# Shaping a minibinder against acetyl-CoA decarbonylase/synthase subunit epsilon

The target is the epsilon subunit of the acetyl-CoA decarbonylase/synthase complex from Methanopyri.

Target sequence: MPLPRDPTLIYTDKAEVARAPVLKMVFRRANDSLMIVGPRAVEDEEWRELLMKLREEFRMSAVCTAPYKGNDLGRKMGIVEAATLLQRDAPVLGVHPDLVVFTGSRTDVTDRVLQGLRHARPDLVKVSLNPEYCPSADYSLPTVKRDQFLQELKALVGI

Starting binder: GVAEKLRRLKMLIELIKFEIEEAEDPEEKKALKERLKAFQGIRSGKLSSPKKILKTFKKIAKKLAKFGGSEESVMLNAETFKDLPQALAAQ

Folding the sequences together gives this model.
Amino acid sequence: MPLPRDPTLIYTDKAEVARAPVLKMVFRRANDSLMIVGPRAVEDEEWRELLMKLREEFRMSAVCTAPYKGNDLGRKMGIVEAATLLQRDAPVLGVHPDLVVFTGSRTDVTDRVLQGLRHARPDLVKVSLNPEYCPSADYSLPTVKRDQFLQELKALVGI
Amino acid sequence: GVAEKLRRLKMLIELIKFEIEEAEDPEEKKALKERLKAFQGIRSGKLSSPKKILKTFKKIAKKLAKFGGSEESVMLNAETFKDLPQALAAQ
């Protein structure tokens, strides 16, 4: 049962703003993490390279929604497939993730998928790792410029 | 419930439009457009028979498999939504 709502508090179901120190804790607590990598990250060399390091640091599985010739950001998986599997708690790469990290998809696509997952999978921890704040996640970076965003990624991987 | 399935269906329709925009292969685009038409048909009631929905999605799954798509994920959609048109009509 949900706790009774205190009428003197403002309750929000928007994502908690989180930077690298909090996100490190979130990532280290997960048992099976999945990173969903979109085209913005693939097309940005520094963003892409930092994600490769982040995958290794936190042992994340990954899929890529964009065409990408390398295999170090995971296999190709379209956003409809990813959303379908996550909503149904079907296996992704042979595991059931308890944490999903969205990074590099369009802001409107990310928010739409996470809205659906809020309803279908309240048990799944949802992180938006993008320069724009995404209110439908559980944790999201604040809206920052690209350089500040890349500094958060560097901090996550210890550089 | 019926409202939840309709919400999921509407969300998936928007996501497949995004996938169509991003697809580079014309044959993949064509298969994705067939998927969109099937989802829209379920929403409108033009595609309402559970058996026809399963058959239509199986054909789509085979086409998308050529481009790395999961037949299992496509058929999960079909199972999720096969009874939705009849449930909507009963309200």

All structures and outcomes here are computed predictions, not laboratory measurements.

## Helix 2

Q: Binder Phe39, in helix 2, has no lasting contact with the target. What is your call on Phe39→Tyr: keep, cut, or indifferent?

A: Keep; predicted binding improves, making this the incumbent, the best design so far. Tyrosine finds no lasting contact either, so the interface does not explain the gain.

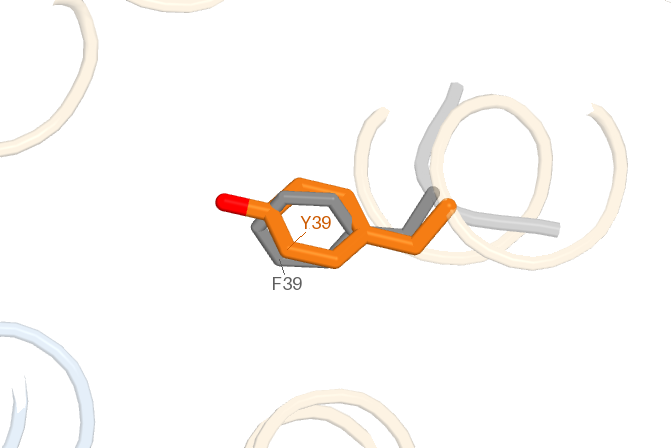
Phe39→Tyr, with the old side chain gray and the new orange; target residues, blue in close-ups, are too distant to appear. Dashes in these pictures mark polar contacts in a single prediction; the discussion ignores those that don't recur across predictions.

## Helix 4 and the preceding loop

Q: Binder Ser73, in helix 4, rests against target Glu81. Does Ser73→Asn give the target a stronger partner?

A: No, a weaker one is predicted. Asparagine reaches target Thr84 as well as Glu81, but its amide may shed water without gaining a hydrogen bond in return.

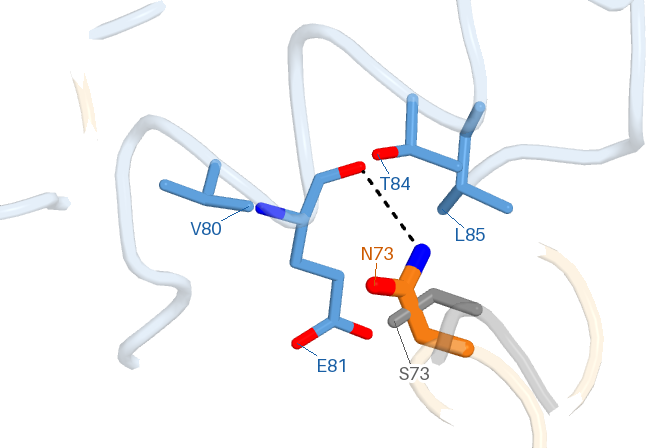
Ser73→Asn beside target Val80, Glu81, Thr84 and Leu85.

Q: The binder's loop residue Gly68 grazes target Arg75 and Glu81, while Leu76 in helix 4 brushes target Thr84, Leu85, Arg88 and Ala90. Do Gly68→Trp and Leu76→Glu strengthen or weaken the complex?

A: They greatly weaken the modelled complex, leaving no reliable pose. A bulky ring may hinder the flexible loop, though either mutation could be responsible.

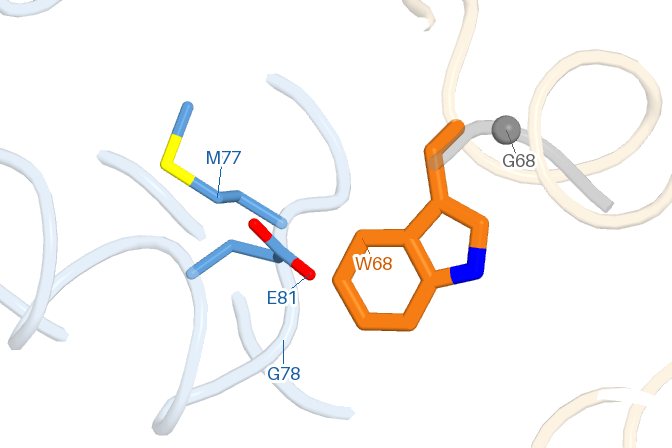
Gly68→Trp near target Met77, Gly78 and Glu81.

Q: Binder Ser70, in the loop, makes a backbone hydrogen bond to target Glu81, which binder Ser73 also touches. Is binding up, down, or flat after Ser70→Asn and Ser73→Arg?

A: Far down, in the prediction. The binder cannot be placed with confidence, perhaps because larger side chains disturb its close approach to target Glu81.

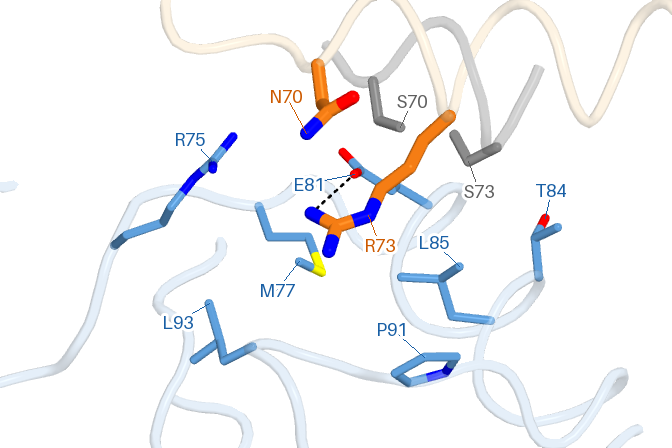
Ser70→Asn and Ser73→Arg among target residues including Met77, Glu81, Thr84 and Leu85.

## Helix 1 alongside helix 4

Q: Binder Leu15, in helix 1, lies against target Ile79 and Val113. Is Leu15→Arg worth synthesizing for tighter binding?

A: No, it is expected to bind far worse, and no convincing pose emerges. The likely cost is putting a charge against two hydrophobic side chains.

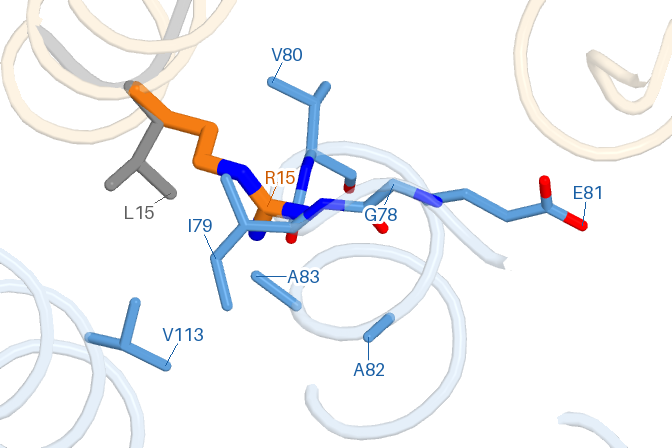
Leu15→Arg, laid onto the incumbent's pose, near target Ile79, Val80, Ala83 and Val113.

Q: Binder Glu4, in helix 1, skims target His119, and binder Ser73 meets target Glu81. How does a design with Glu4→Val and Ser73→Lys compare with the incumbent?

A: It is predicted to underperform badly, with no dependable placement. Lysine might have paired with target Glu81, but opposite charges are evidently not enough here. Neither mutation is tested alone.

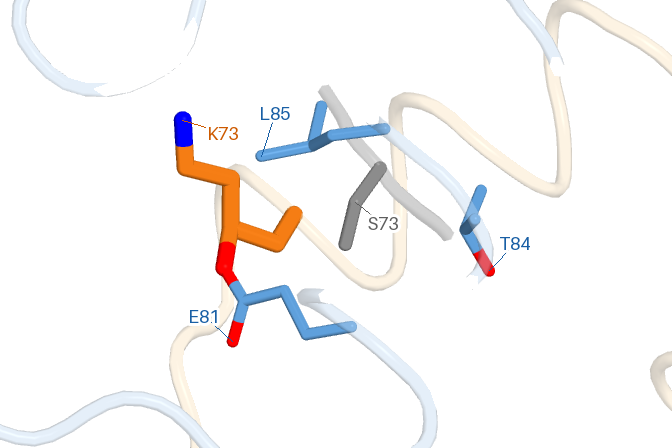
Ser73→Lys with target Glu81, Thr84 and Leu85.

Q: Binder Ile16, in helix 1, only grazes target Val80, while binder Ser73 still touches target Glu81. Ile16→Gly with Ser73→Val: keep, cut, or indifferent?

A: Keep; predicted binding improves greatly, and both mutations enter the incumbent. Val73 fits against target Glu81, Thr84 and Leu85, while Gly16 remains marginal. Binder Leu15 gains target Arg112 and binder Arg35 gains target Val80, although binder Glu19 loses some packing. Valine's compact nonpolar surface plausibly helps, but glycine may also let the helices settle differently.

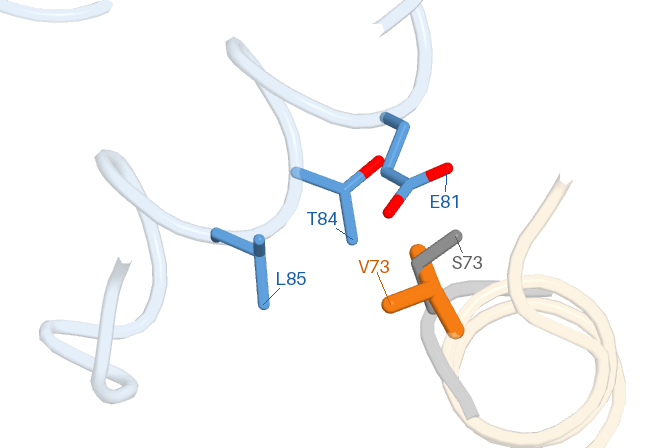
Ser73→Val beside target Glu81, Thr84 and Leu85.

Q: Binder Val73 now touches target Glu81, Thr84 and Leu85. Does Val73→Leu make a stronger partner?

A: No, a much weaker one, as modelled. Leucine keeps the other contacts but loses target Thr84. Both side chains are hydrophobic, so shape probably makes the difference.

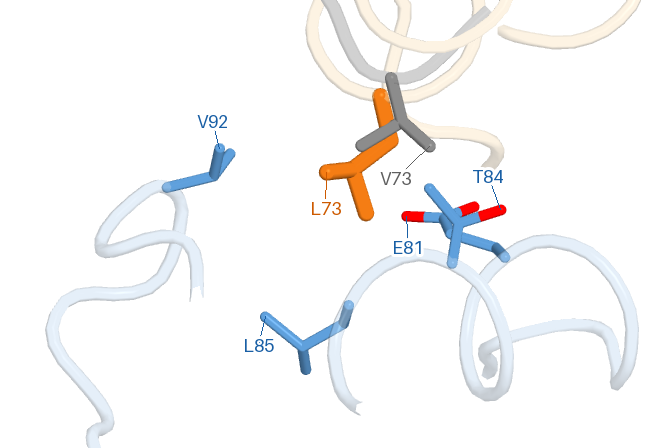
Val73→Leu with target Glu81, Thr84, Leu85 and Val92.

## Helix 1 and its neighbours

Q: In helix 1, binder Arg8 sits near the similarly charged target Arg88, and binder Glu14 forms a salt bridge with target Arg112. Do Arg8→Phe and Glu14→Asp strengthen or weaken the complex?

A: They strengthen it in the prediction, and both are carried forward. Phe8 lies against target Thr84 and Gln87, while Asp14 preserves the bridge. Trading repulsion for packing is a plausible reason, though the shorter acid may contribute.

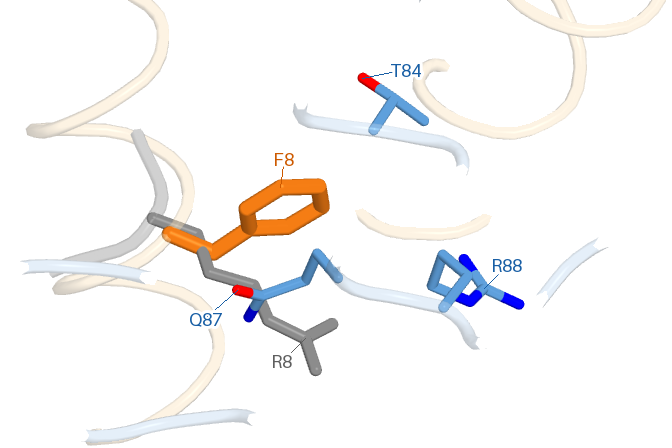
Arg8→Phe near target Thr84, Gln87 and Arg88.

Q: Binder Leu15 contacts target Ile79, Arg112 and Val113, and binder Arg35, in helix 2, leans on target Val80. Up, down, or flat after Leu15→Tyr and Arg35→Leu?

A: Computed binding is sharply down. Tyr15 adds target Ala83 and a hydrogen bond to the backbone of target Val113, but Leu35 loses its hold, and binder Met11, Phe18 and Glu19 each give up packing. The ring may displace helix 1, or the arginine may be missed.

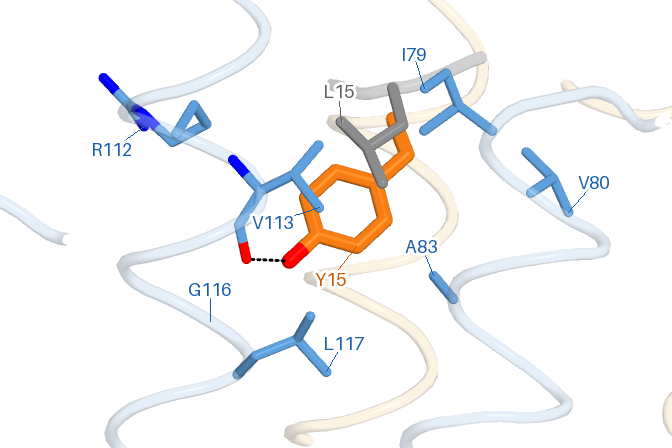
Leu15→Tyr among target residues including Ile79, Ala83, Arg112 and Val113.

Q: Binder Glu19, in helix 1, touches target Gly78 and Ile79 and hydrogen-bonds to the backbone of target Val80. Binder Ser70 has its backbone bond to target Glu81. Is Glu19→Phe with Ser70→Thr worth making?

A: No, predicted binding is far worse, and the pose becomes uncertain. A phenyl ring cannot replace glutamate's hydrogen bond, which may explain this, though threonine could also upset the loop.

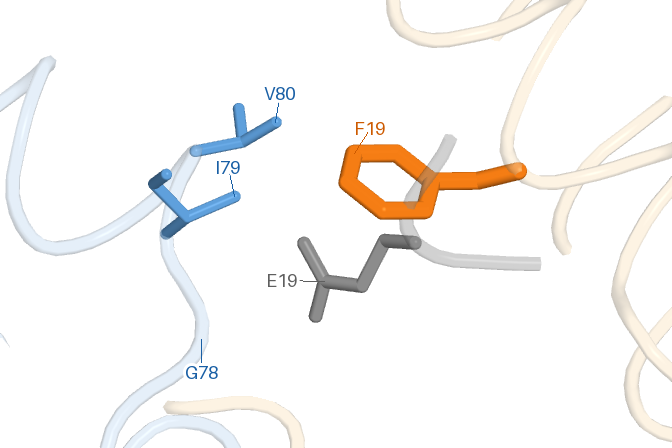
Glu19→Phe beside target Gly78, Ile79 and Val80.

## Across the contact helices

Q: Binder Val73 sits against target Glu81, Thr84 and Leu85, and binder Leu76 against target Arg88. How do Val73→Tyr and Leu76→Asp affect the design?

A: It is predicted to match the incumbent, which stays. Tyr73 exchanges target Leu85 for Val80 while retaining Glu81 and Thr84, and Asp76 makes a backbone hydrogen bond to target Arg88. New hydrogen bonds from binder Ser70 and Asn77 may offset lost packing.

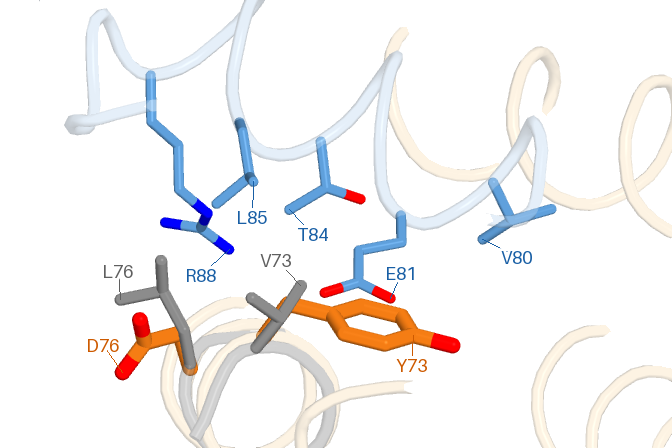
Val73→Tyr and Leu76→Asp with target Val80, Glu81, Thr84, Leu85 and Arg88.

Q: Binder Phe18, in helix 1, covers target Asp108, Val109 and Arg112; binder Asp83, in helix 4, has no regular partner. Phe18→Tyr with Asp83→His: keep, cut, or indifferent?

A: Indifferent; predicted binding is flat, and neither is adopted. Tyr18 touches target Arg106 and Val109, and His83 remains unengaged. Either aromatic ring seems to serve at position 18.

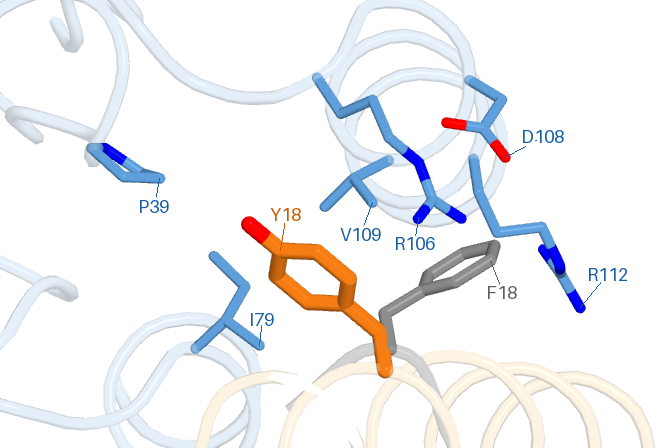
Phe18→Tyr near target residues including Arg106, Asp108, Val109 and Arg112.

Q: Binder Arg7, in helix 1, hydrogen-bonds to target His119, and the binder's loop residue Glu24 touches target Pro67. Do Arg7→Tyr and Glu24→Leu give a stronger partner?

A: No, an equivalent one is predicted, so the incumbent stands. Tyr7 meets target Gly116 and His119 and bonds to the backbone of target Gln115, while Leu24 keeps the proline contact. This looks like an even trade.

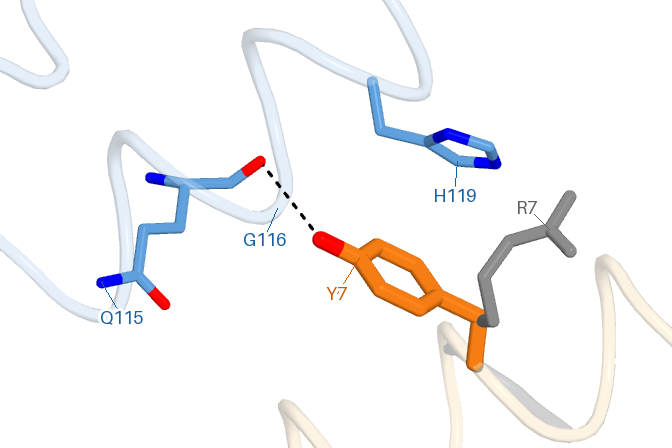
Arg7→Tyr beside target Gln115, Gly116 and His119.

Q: Binder Asp14 forms a salt bridge with target Arg112, and binder Arg35 rests on target Val80. Do Asp14→Glu and Arg35→Leu strengthen or weaken the complex?

A: They weaken the modelled complex severely. Glu14 loses the bridge and Leu35 has no stable contact. Glutamate managed that bridge earlier, and both designs with Leu35 fare badly, so suspicion falls on losing Arg35, though that mutation is never isolated.

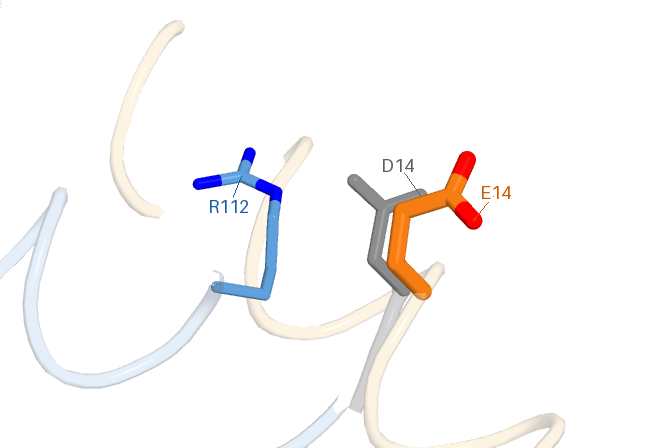
Asp14→Glu with target Arg112.

Q: Binder Val73 contacts target Glu81, Thr84 and Leu85, and binder Asn77, a turn along helix 4, hydrogen-bonds to that threonine. Up, down, or flat after Val73→Arg and Asn77→Thr?

A: Predicted binding is down. Arg73 forms a salt bridge with target Glu81 and touches target Met77 and Leu85, but leaves target Thr84, which binder Thr77 scarcely reaches. The looser grip there may outweigh the new bridge.

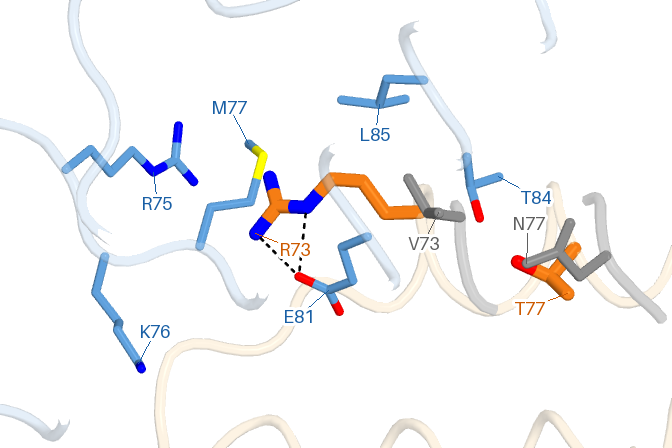
Val73→Arg and Asn77→Thr near target residues including Met77, Glu81, Thr84 and Leu85.

## The whole interface

The best design carries Arg8→Phe, Glu14→Asp, Ile16→Gly, Phe39→Tyr and Ser73→Val. Its interface is confidently modelled, and its predicted binding is far better than the starting binder's.

Final binder: GVAEKLRFLKMLIDLGKFEIEEAEDPEEKKALKERLKAYQGIRSGKLSSPKKILKTFKKIAKKLAKFGGSEEVVMLNAETFKDLPQALAAQ

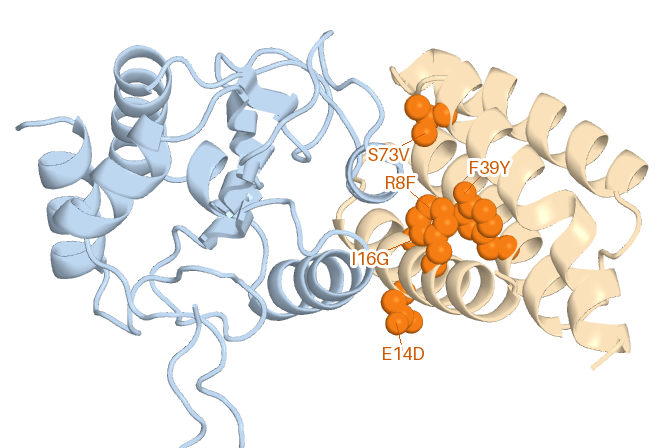
The final complex, with the target pale blue, the binder pale orange and side chains that differ from the start as orange spheres.

On binder helix 1, the predictions favor nonpolar packing: Leu15 against target Ile79 and Val113, Met11 nearby, an aromatic ring at 18, and probably Phe8 in place of a positive charge near target Arg88. Acids complete this face, with binder Asp14 and Glu21 pairing with target Arg112 and Arg106, and binder Glu19 bonding to the target backbone.

On helix 4, they favor Val73 and Asn77 holding target Thr84, although Tyr73 is tolerated alongside Asp76. On helix 2, they favor Tyr39 and probably Arg35. Binder positions 7, 24 and 83 appear more forgiving.

They argue against arginine at 15 and asparagine or leucine at 73. Less certainly, since the mutations come paired, they also discourage tyrosine at 15, long positive side chains at 73, and giving up the hydrogen bonds at 19 and 77.